# Mutating a minibinder against a TlpA family protein disulfide reductase

Target, a TlpA family protein disulfide reductase from Gammaproteobacteria: MKRNLLRLLWSTTLVLGSWANSVSADAVQTLQQQLQQAHGKVVYLDFWASWCKPCRYSFPWMNEMKAKYESEGLVVITVNLDKDAELARQFLQENPADFAILYDPEGATAKKYKLKGMPMSFVFNRSGQPVSGHVGFNDSKKAEYEAELVKWLAVKNTD

Starting minibinder: DLSKEEIKELKELLMITAYQMIMQNDDELEEIAEILFELMLKIYRKYFKDEDGDDFYFFPGEEDQ

Predicted complex (target, then binder):
Amino acid sequence: MKRNLLRLLWSTTLVLGSWANSVSADAVQTLQQQLQQAHGKVVYLDFWASWCKPCRYSFPWMNEMKAKYESEGLVVITVNLDKDAELARQFLQENPADFAILYDPEGATAKKYKLKGMPMSFVFNRSGQPVSGHVGFNDSKKAEYEAELVKWLAVKNTD
Amino acid sequence: DLSKEEIKELKELLMITAYQMIMQNDDELEEIAEILFELMLKIYRKYFKDEDGDDFYFFPGEEDQ
């Protein structure tokens, strides 16, 4: 007794076209494109939000790292996870940023990278591979963080 | 027993390996990466979270999970 469950070409349907709104994928794709465009450079990637009290401690240090090492091939990219862009703007008035900011109000990058908190930081080598990073940001470890950037900046593009 | 430096090296290796797996865009690797990342965070909470003060903010609901 065979029931050919016929093809499912039924179609689809109707209302599915109304979901062409793929906003959450845009932030992940944009970050991946920025990382690819930074090939040949060392990337420091940081995740932050206005409600993250310790996130403000890294901003002057990231500005300094960008200023010191940009000509040597450092790129600083940050991802803001505020759902309300006004809160991010208010934070930036008190904590100026000289580096790039990707806005991810839907948290798509946080889901992709399995973040459980902030700040989270990653170092990518000149080949786009994640090679280092740290959980949190501690002022007493700034020299250690900088030494890690210098280590990977010293590696040439052909390596 | 592992030394403090060996525990630090393990935490860093778990984090880096997990993120290398996430970047492959493979569902099975992402499941493994989540396990490795959770192990990394357990090490962080046990050995490093209180070492230099509160320099990391867990998302609501993650702090004691």

All structures and binding outcomes described here were predicted by computation rather than measured.

## Round 1: E30Y

Replacing E30, in the binder's second helix, with tyrosine was predicted to diminish binding. The glutamate had formed a salt bridge with target K112, a pairing of opposite charges that a neutral tyrosine cannot reproduce. Losing it was a plausible cause, although the variant's placement was too uncertain to show what the tyrosine did. The starting sequence remained the working design.

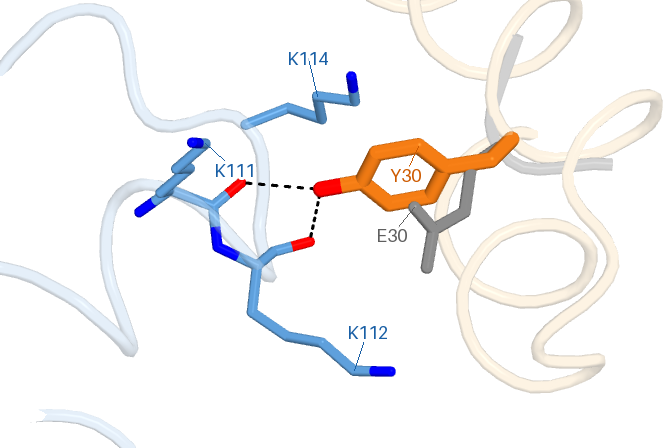
E30Y near target K111, K112 and K114, with the old side chain in gray, the new one in orange and target residues in blue. Only one of the repeated predictions is pictured each time, with dashes for its possible hydrogen bonds; a bond that most other predictions lack is treated as absent in the text.

## Round 2: E62L

E62L, in the binder's C-terminal loop, ranked worse and was dropped. E62 had rested against target K116 and formed a salt bridge with it. Leucine can lie along a lysine's hydrocarbon stem but offers nothing to its charged tip. That may explain the loss, though there was no reliable model of the new contacts.

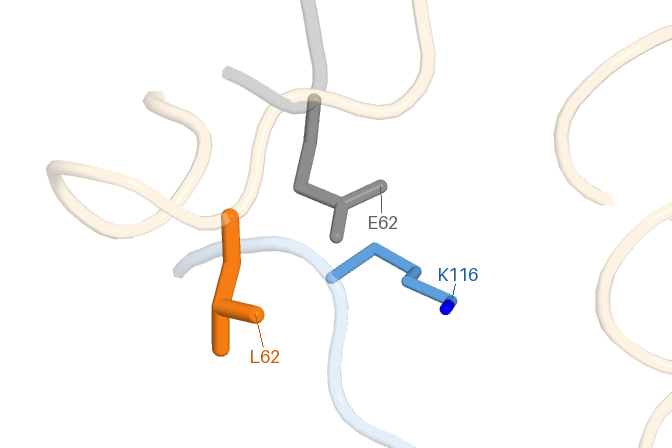
E62L beside target K116, with the variant laid onto the earlier design's pose.

## Round 3: K8E

Reversing a charge in the binder's first helix with K8E left predicted binding about the same. K8 had made a salt bridge with target E144, whereas the glutamate found no lasting partner. The bridge apparently contributed little, as often happens when charged groups can be satisfied by water instead. The working design kept K8.

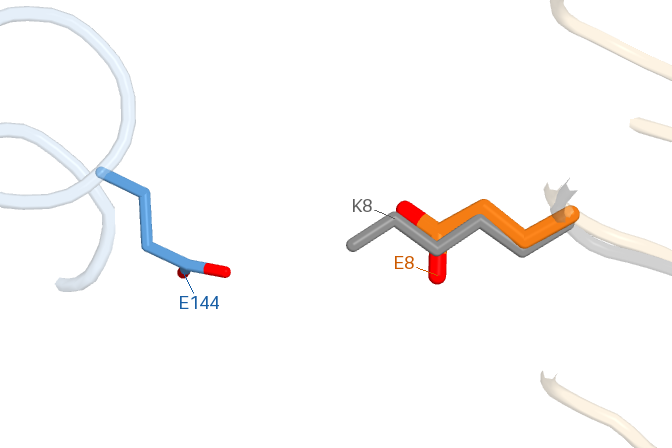
K8E shown with target E144.

## Round 4: L41M

L41M, in the second helix, brought a predicted gain and entered the working design. Both side chains packed against target K116. Elsewhere, binder E30 gained a salt bridge with target K114, while binder E34 lost its bridge to target K116 and binder I22 lost contact with target Y113. Unbranched and more flexible than leucine, methionine may have fitted better along the lysine, but these mixed changes gave no clear explanation.

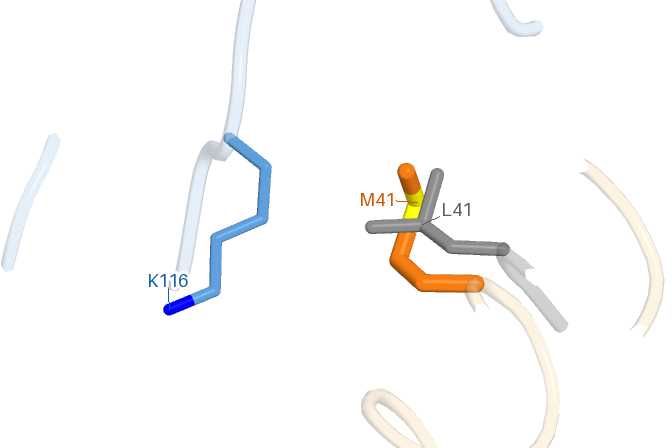
L41M next to target K116.

## Round 5: Q65Y

Changing the binder's terminal Q65 to tyrosine ranked worse than the working design, which now carried L41M. Neither residue made sustained contact with the target, so the contacts did not explain the result. Glutamine was retained.

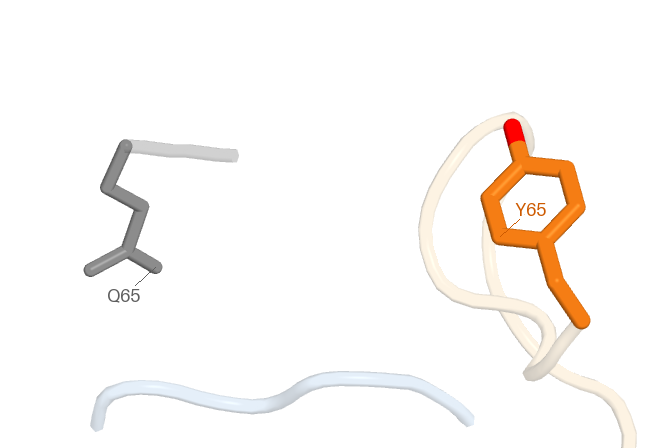
Q65Y, with the old binder laid onto the new pose and no target residue close enough to be drawn.

## Round 6: Y44F

Y44F, in the second helix, made no appreciable difference to predicted binding. Either ring lay against target V135, and the variant added a contact between binder Y57 and target C52. Because phenylalanine is tyrosine without its hydroxyl, the comparison suggested that the hydroxyl was dispensable beside this nonpolar valine. The mutation was not carried forward.

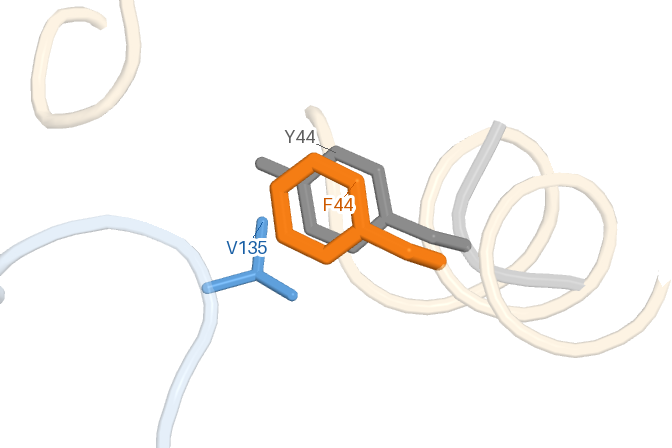
Y44F alongside target V135.

## Round 7: F37M

Methionine in place of F37, also in the second helix, was predicted to boost binding. The phenylalanine had touched target K114, K116 and M120. Methionine kept only the K114 contact, while binder I22 regained its packing against target Y113.

A residue with fewer partners can therefore belong to a better-ranked design. One possible reading is that the rigid ring crowded this surface and a slimmer chain let the helices settle. F37M joined L41M in the working design.

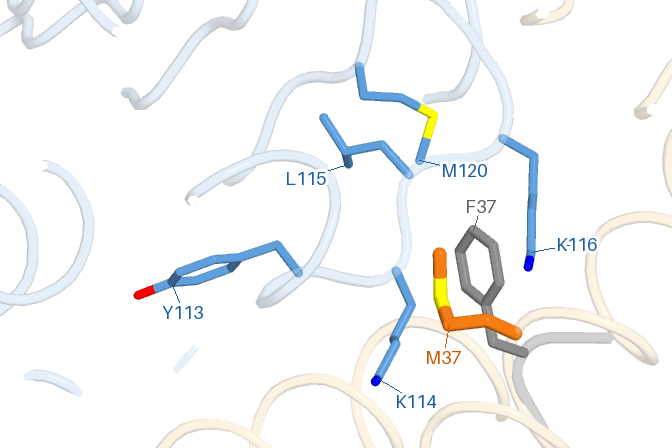
F37M among target Y113, K114, L115, K116 and M120.

## Round 8: F56Q

F56Q, in the C-terminal loop, caused a large predicted loss and was discarded. F56 had nestled against the target stretch from K116 to M120, along with V135 and G136. Glutamine only grazed target C52, K53, P54 and M118.

Further along the binder, F59 lost its backbone hydrogen bond to target K116, and E62 lost its packing there. New contacts from the binder's helices to target M120 and V135 did not compensate. The polar amide was probably a poor match for this largely nonpolar site, unsettling the neighboring loop as well.

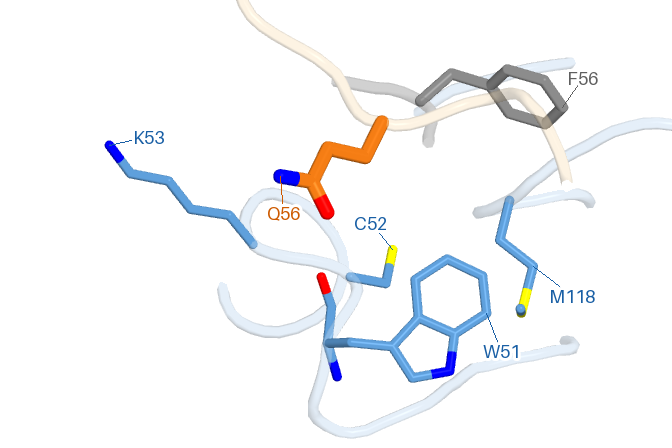
F56Q with target W51, C52, K53 and M118, the old binder laid onto the new pose.

## Round 9: F59L

The loop mutation F59L ranked worse, so F59 stayed. Leucine preserved the backbone hydrogen bond to target K116 and the packing against W51, L115 and K116, but no longer reached target A110, G117 or M118. Among other shifts, binder Y19 lost its hydrogen bond to the backbone of target Y113. The broad aromatic ring seemed to fill this site more completely than leucine could.

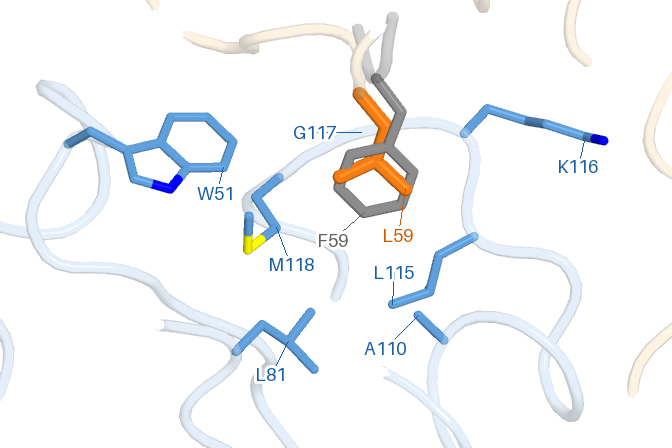
F59L amid target W51, L81, A110 and L115 through M118.

## Round 10: F56L

With leucine at binder position 56, the design ranked about level with the working design. L56 held on to target G117, M118, V135 and G136 while giving up K116, P119 and M120. Set beside F56Q, this suggested that the position needed a sizable hydrophobic side chain but not necessarily a ring. The same substitution had been costly at binder position 59, so tolerance depended on the site. F56 was kept.

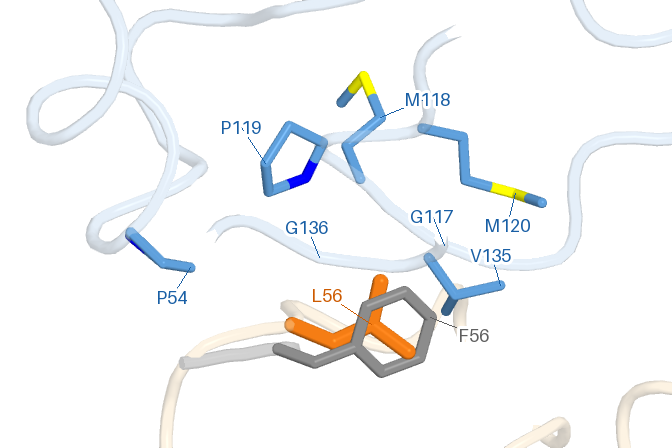
F56L with target P54, G117 through M120, V135 and G136.

## Round 11: F58P

Proline in place of the loop residue F58 was predicted to diminish binding and was not adopted. Both residues merely brushed target K116 and G117, although binder F56 lost contact with target P119 in the variant. Position 58 lies between binder Y57 and F59, whose backbones hydrogen-bonded to the target, so changing it may have disturbed how this segment was held.

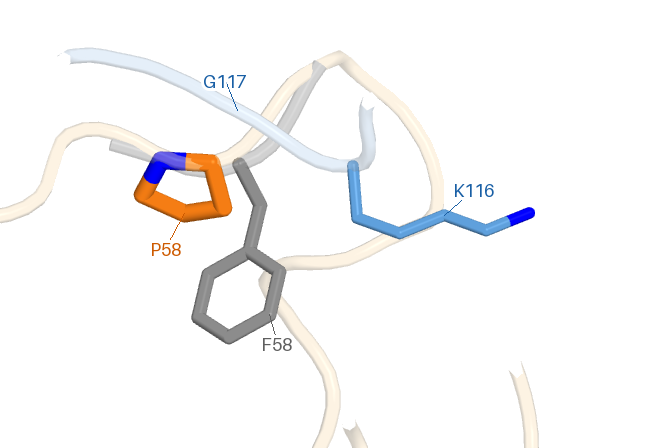
F58P near target K116 and G117.

## Round 12: N25H

N25H, in the loop joining the binder's helices, ranked far worse. Asparagine had hydrogen-bonded to target Q32 and K112, whereas histidine made only glancing contact with them. Histidine can also donate and accept hydrogen bonds, but these depend on distance and angle, and its larger ring probably could not reproduce the amide's geometry. The working design retained N25.

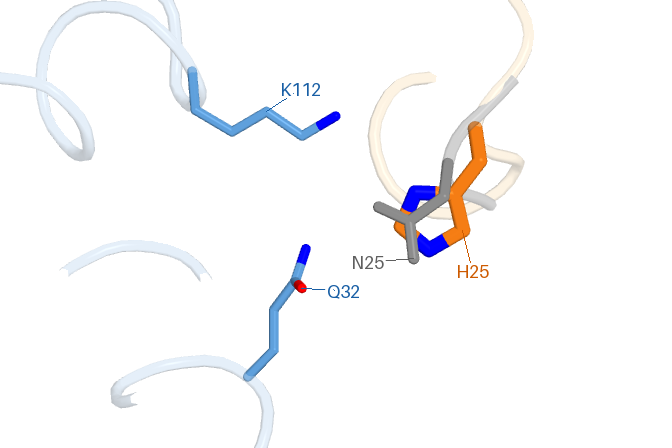
N25H with target Q32 and K112.

## Round 13: F58R

A large predicted loss followed when binder F58 became arginine, and the mutation was set aside. The phenylalanine's faint contact with target K116 and G117 gave way to no persistent contact, too small a change to explain the result. Together with F58P, this hinted that the ring helped shape the binder's own loop. A positive charge near target K116 may have added a further penalty.

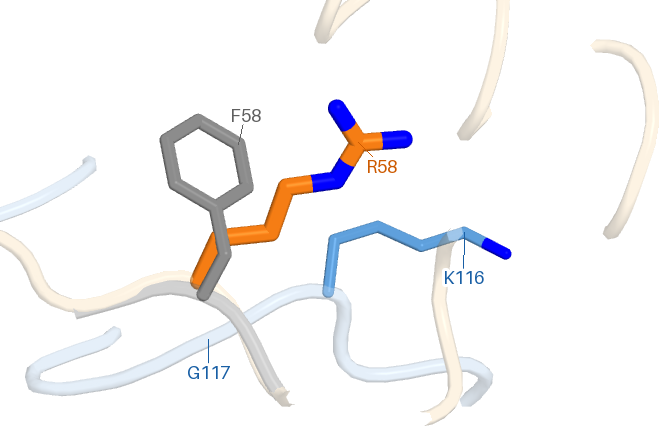
F58R shown with target K116 and G117.

## Round 14: E30V

E30V was predicted to diminish binding sharply. In the working design, E30 formed salt bridges with target K112 and K114 and also packed against K114, which valine scarcely reached. Both an aromatic and a small aliphatic replacement had now fared worse, pointing to the negative charge as the useful feature. Valine's branched shape is also less favorable in a helix. E30 stayed.

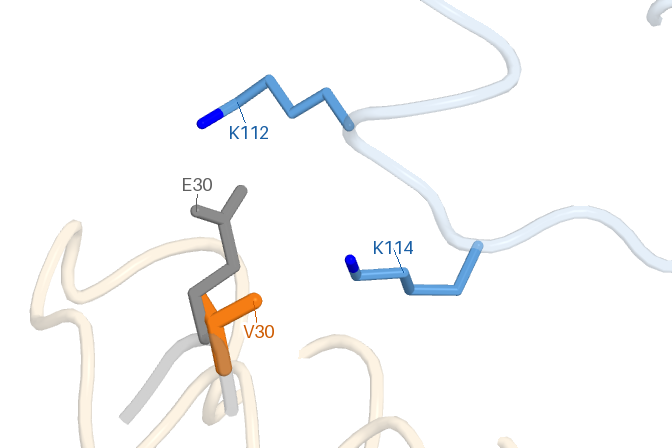
E30V beside target K112 and K114.

## Round 15: D55A

Trimming the loop residue D55 to alanine ranked far worse and was not carried forward. Aspartate had only light contact with target P54, P119, G136 and F137, and alanine similarly skimmed P54, M118, V135 and G136.

The clearer changes lay elsewhere. Binder F56 lost target P119, binder F59 lost its backbone hydrogen bond to target K116, and binder N25 lost its bond to target Q32. The aspartate may thus have helped position the loop, a role that its own contacts would understate.

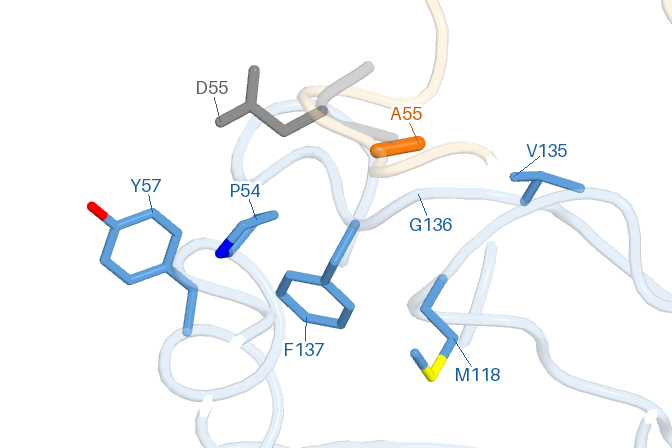
D55A among target P54, Y57, M118, V135, G136 and F137.

## Round 16: E62A

E62A produced a predicted loss, leaving the working design unchanged. By this stage E62 packed against target K116 without a modelled salt bridge, and alanine kept that packing, so the contacts alone did not account for the outcome. Since leucine had also ranked worse here, a looser attraction between glutamate and the lysine was a reasonable inference.

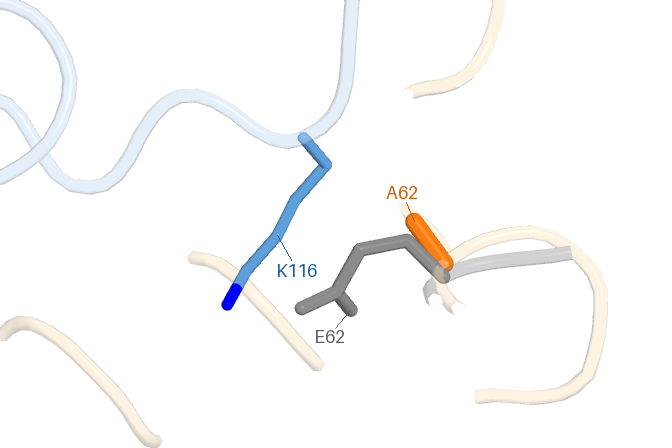
E62A next to target K116.

## Round 17: G53T

Threonine at binder G53, just past the second helix, ranked far worse and was rejected. The glycine had no stable contact with the target, and the variant could not be placed with confidence, so contacts offered no explanation. Glycine can adopt backbone angles that are strained for threonine, and the chain may have needed that freedom to leave the helix.

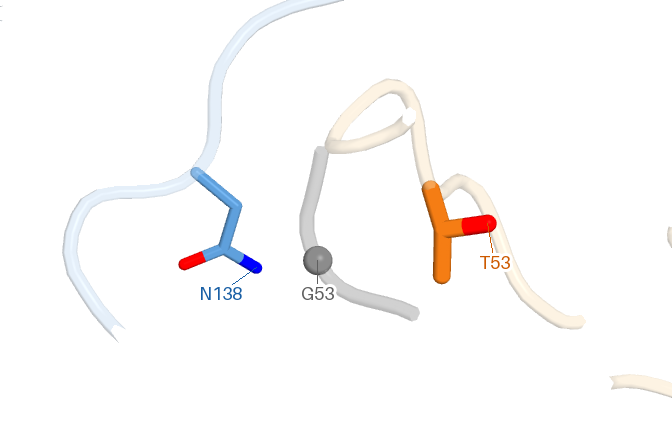
G53T near target N138, with the variant laid onto the earlier design's pose.

## Round 18: M23W

M23W, in the first helix, gave a large predicted loss. Tryptophan kept methionine's contacts with target F124 and P130 and also reached L35, L45 and Y113. Its binder neighbors gained some contacts but lost others: Y19 with target P130, I22 with target K112, and the hydrogen bond from N25 to target Q32. The bulky ring probably wedged in at the expense of the surrounding fit. M23 was retained.

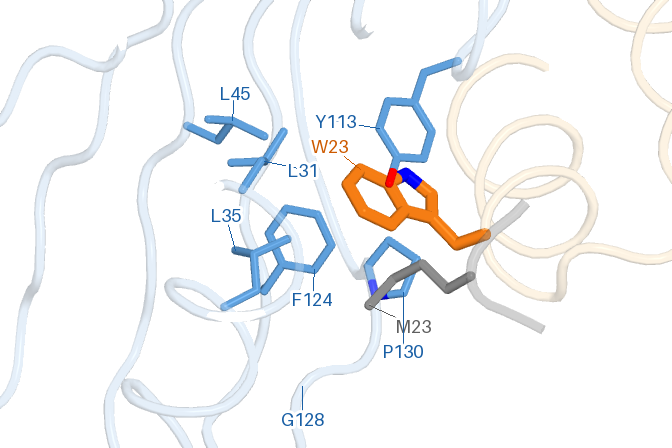
M23W surrounded by target L31, L35, L45, Y113, F124, G128 and P130.

## Round 19: Y19I

Y19I, in the first helix, was predicted to boost binding and was taken into the working design. Tyrosine had hydrogen-bonded to the backbone of target Y113 and packed against Y113, F122 and P130. Isoleucine gave up the bond, kept the packing and added target F124.

Along the same helix, binder E12 gained a hydrogen bond to target S132, while binder M15 and I16 picked up target H134 and P130, respectively. A compact hydrophobic side chain appeared to seat the helix better on this aromatic patch, outweighing the lost bond.

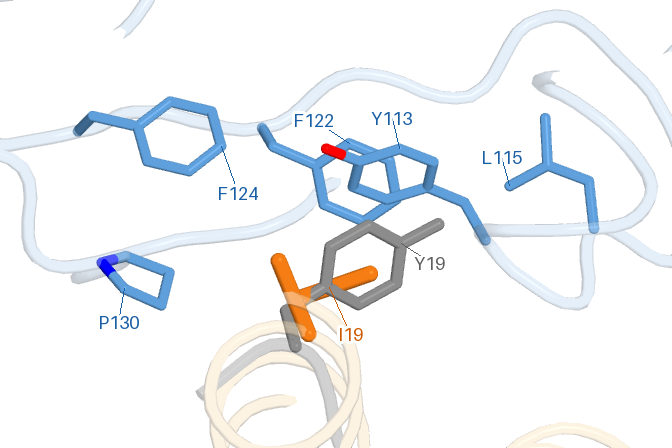
Y19I against target Y113, L115, F122, F124 and P130.

## The final design: Y19I/F37M/L41M

The best design overall carried Y19I/F37M/L41M. It ranked far better than the start, and its interface was predicted with confidence.

Final sequence: DLSKEEIKELKELLMITAIQMIMQNDDELEEIAEILMELMMKIYRKYFKDEDGDDFYFFPGEEDQ

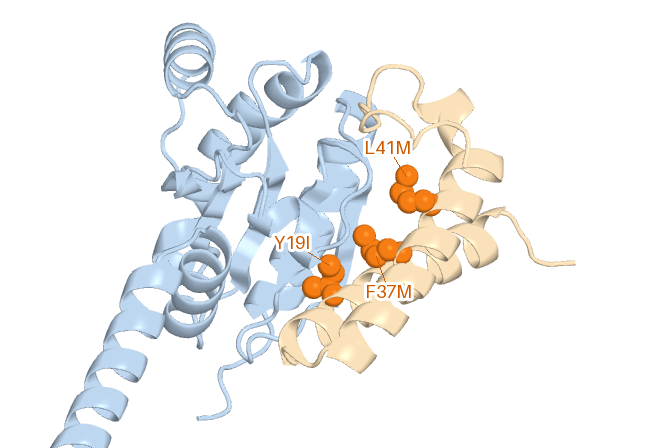
The whole final complex, with the target in pale blue, the binder in pale orange and the Y19I/F37M/L41M side chains as orange spheres.

## What this target wants from a binder

On the target patch formed by Y113, F122, F124 and P130, the predictions favored medium-sized hydrophobic side chains from the first helix: isoleucine over tyrosine at binder position 19, and methionine over tryptophan at 23. Just beyond that helix, they favored asparagine at 25, hydrogen-bonded to target Q32 and K112.

Around target K112, K114 and K116, they favored negative charge combined with flexible packing, supplied by glutamates at binder positions 30 and 62 and methionines at 37 and 41. The salt bridge from binder K8 and the hydroxyl of binder Y44 appeared to matter little.

In the binder's C-terminal loop, the preferred arrangement had phenylalanine or leucine at 56, phenylalanine at 59 against target W51, and backbone hydrogen bonds to target K116 and M118. Binder G53, D55, F58 and Q65 were also worth keeping, despite having little or no direct contact when they were mutated.

The predictions argued against neutralizing the glutamates at binder positions 30 and 62, adding bulk at 23 or 25, putting a polar side chain at 56, and assuming that a loop residue is free to change because it hardly meets the target.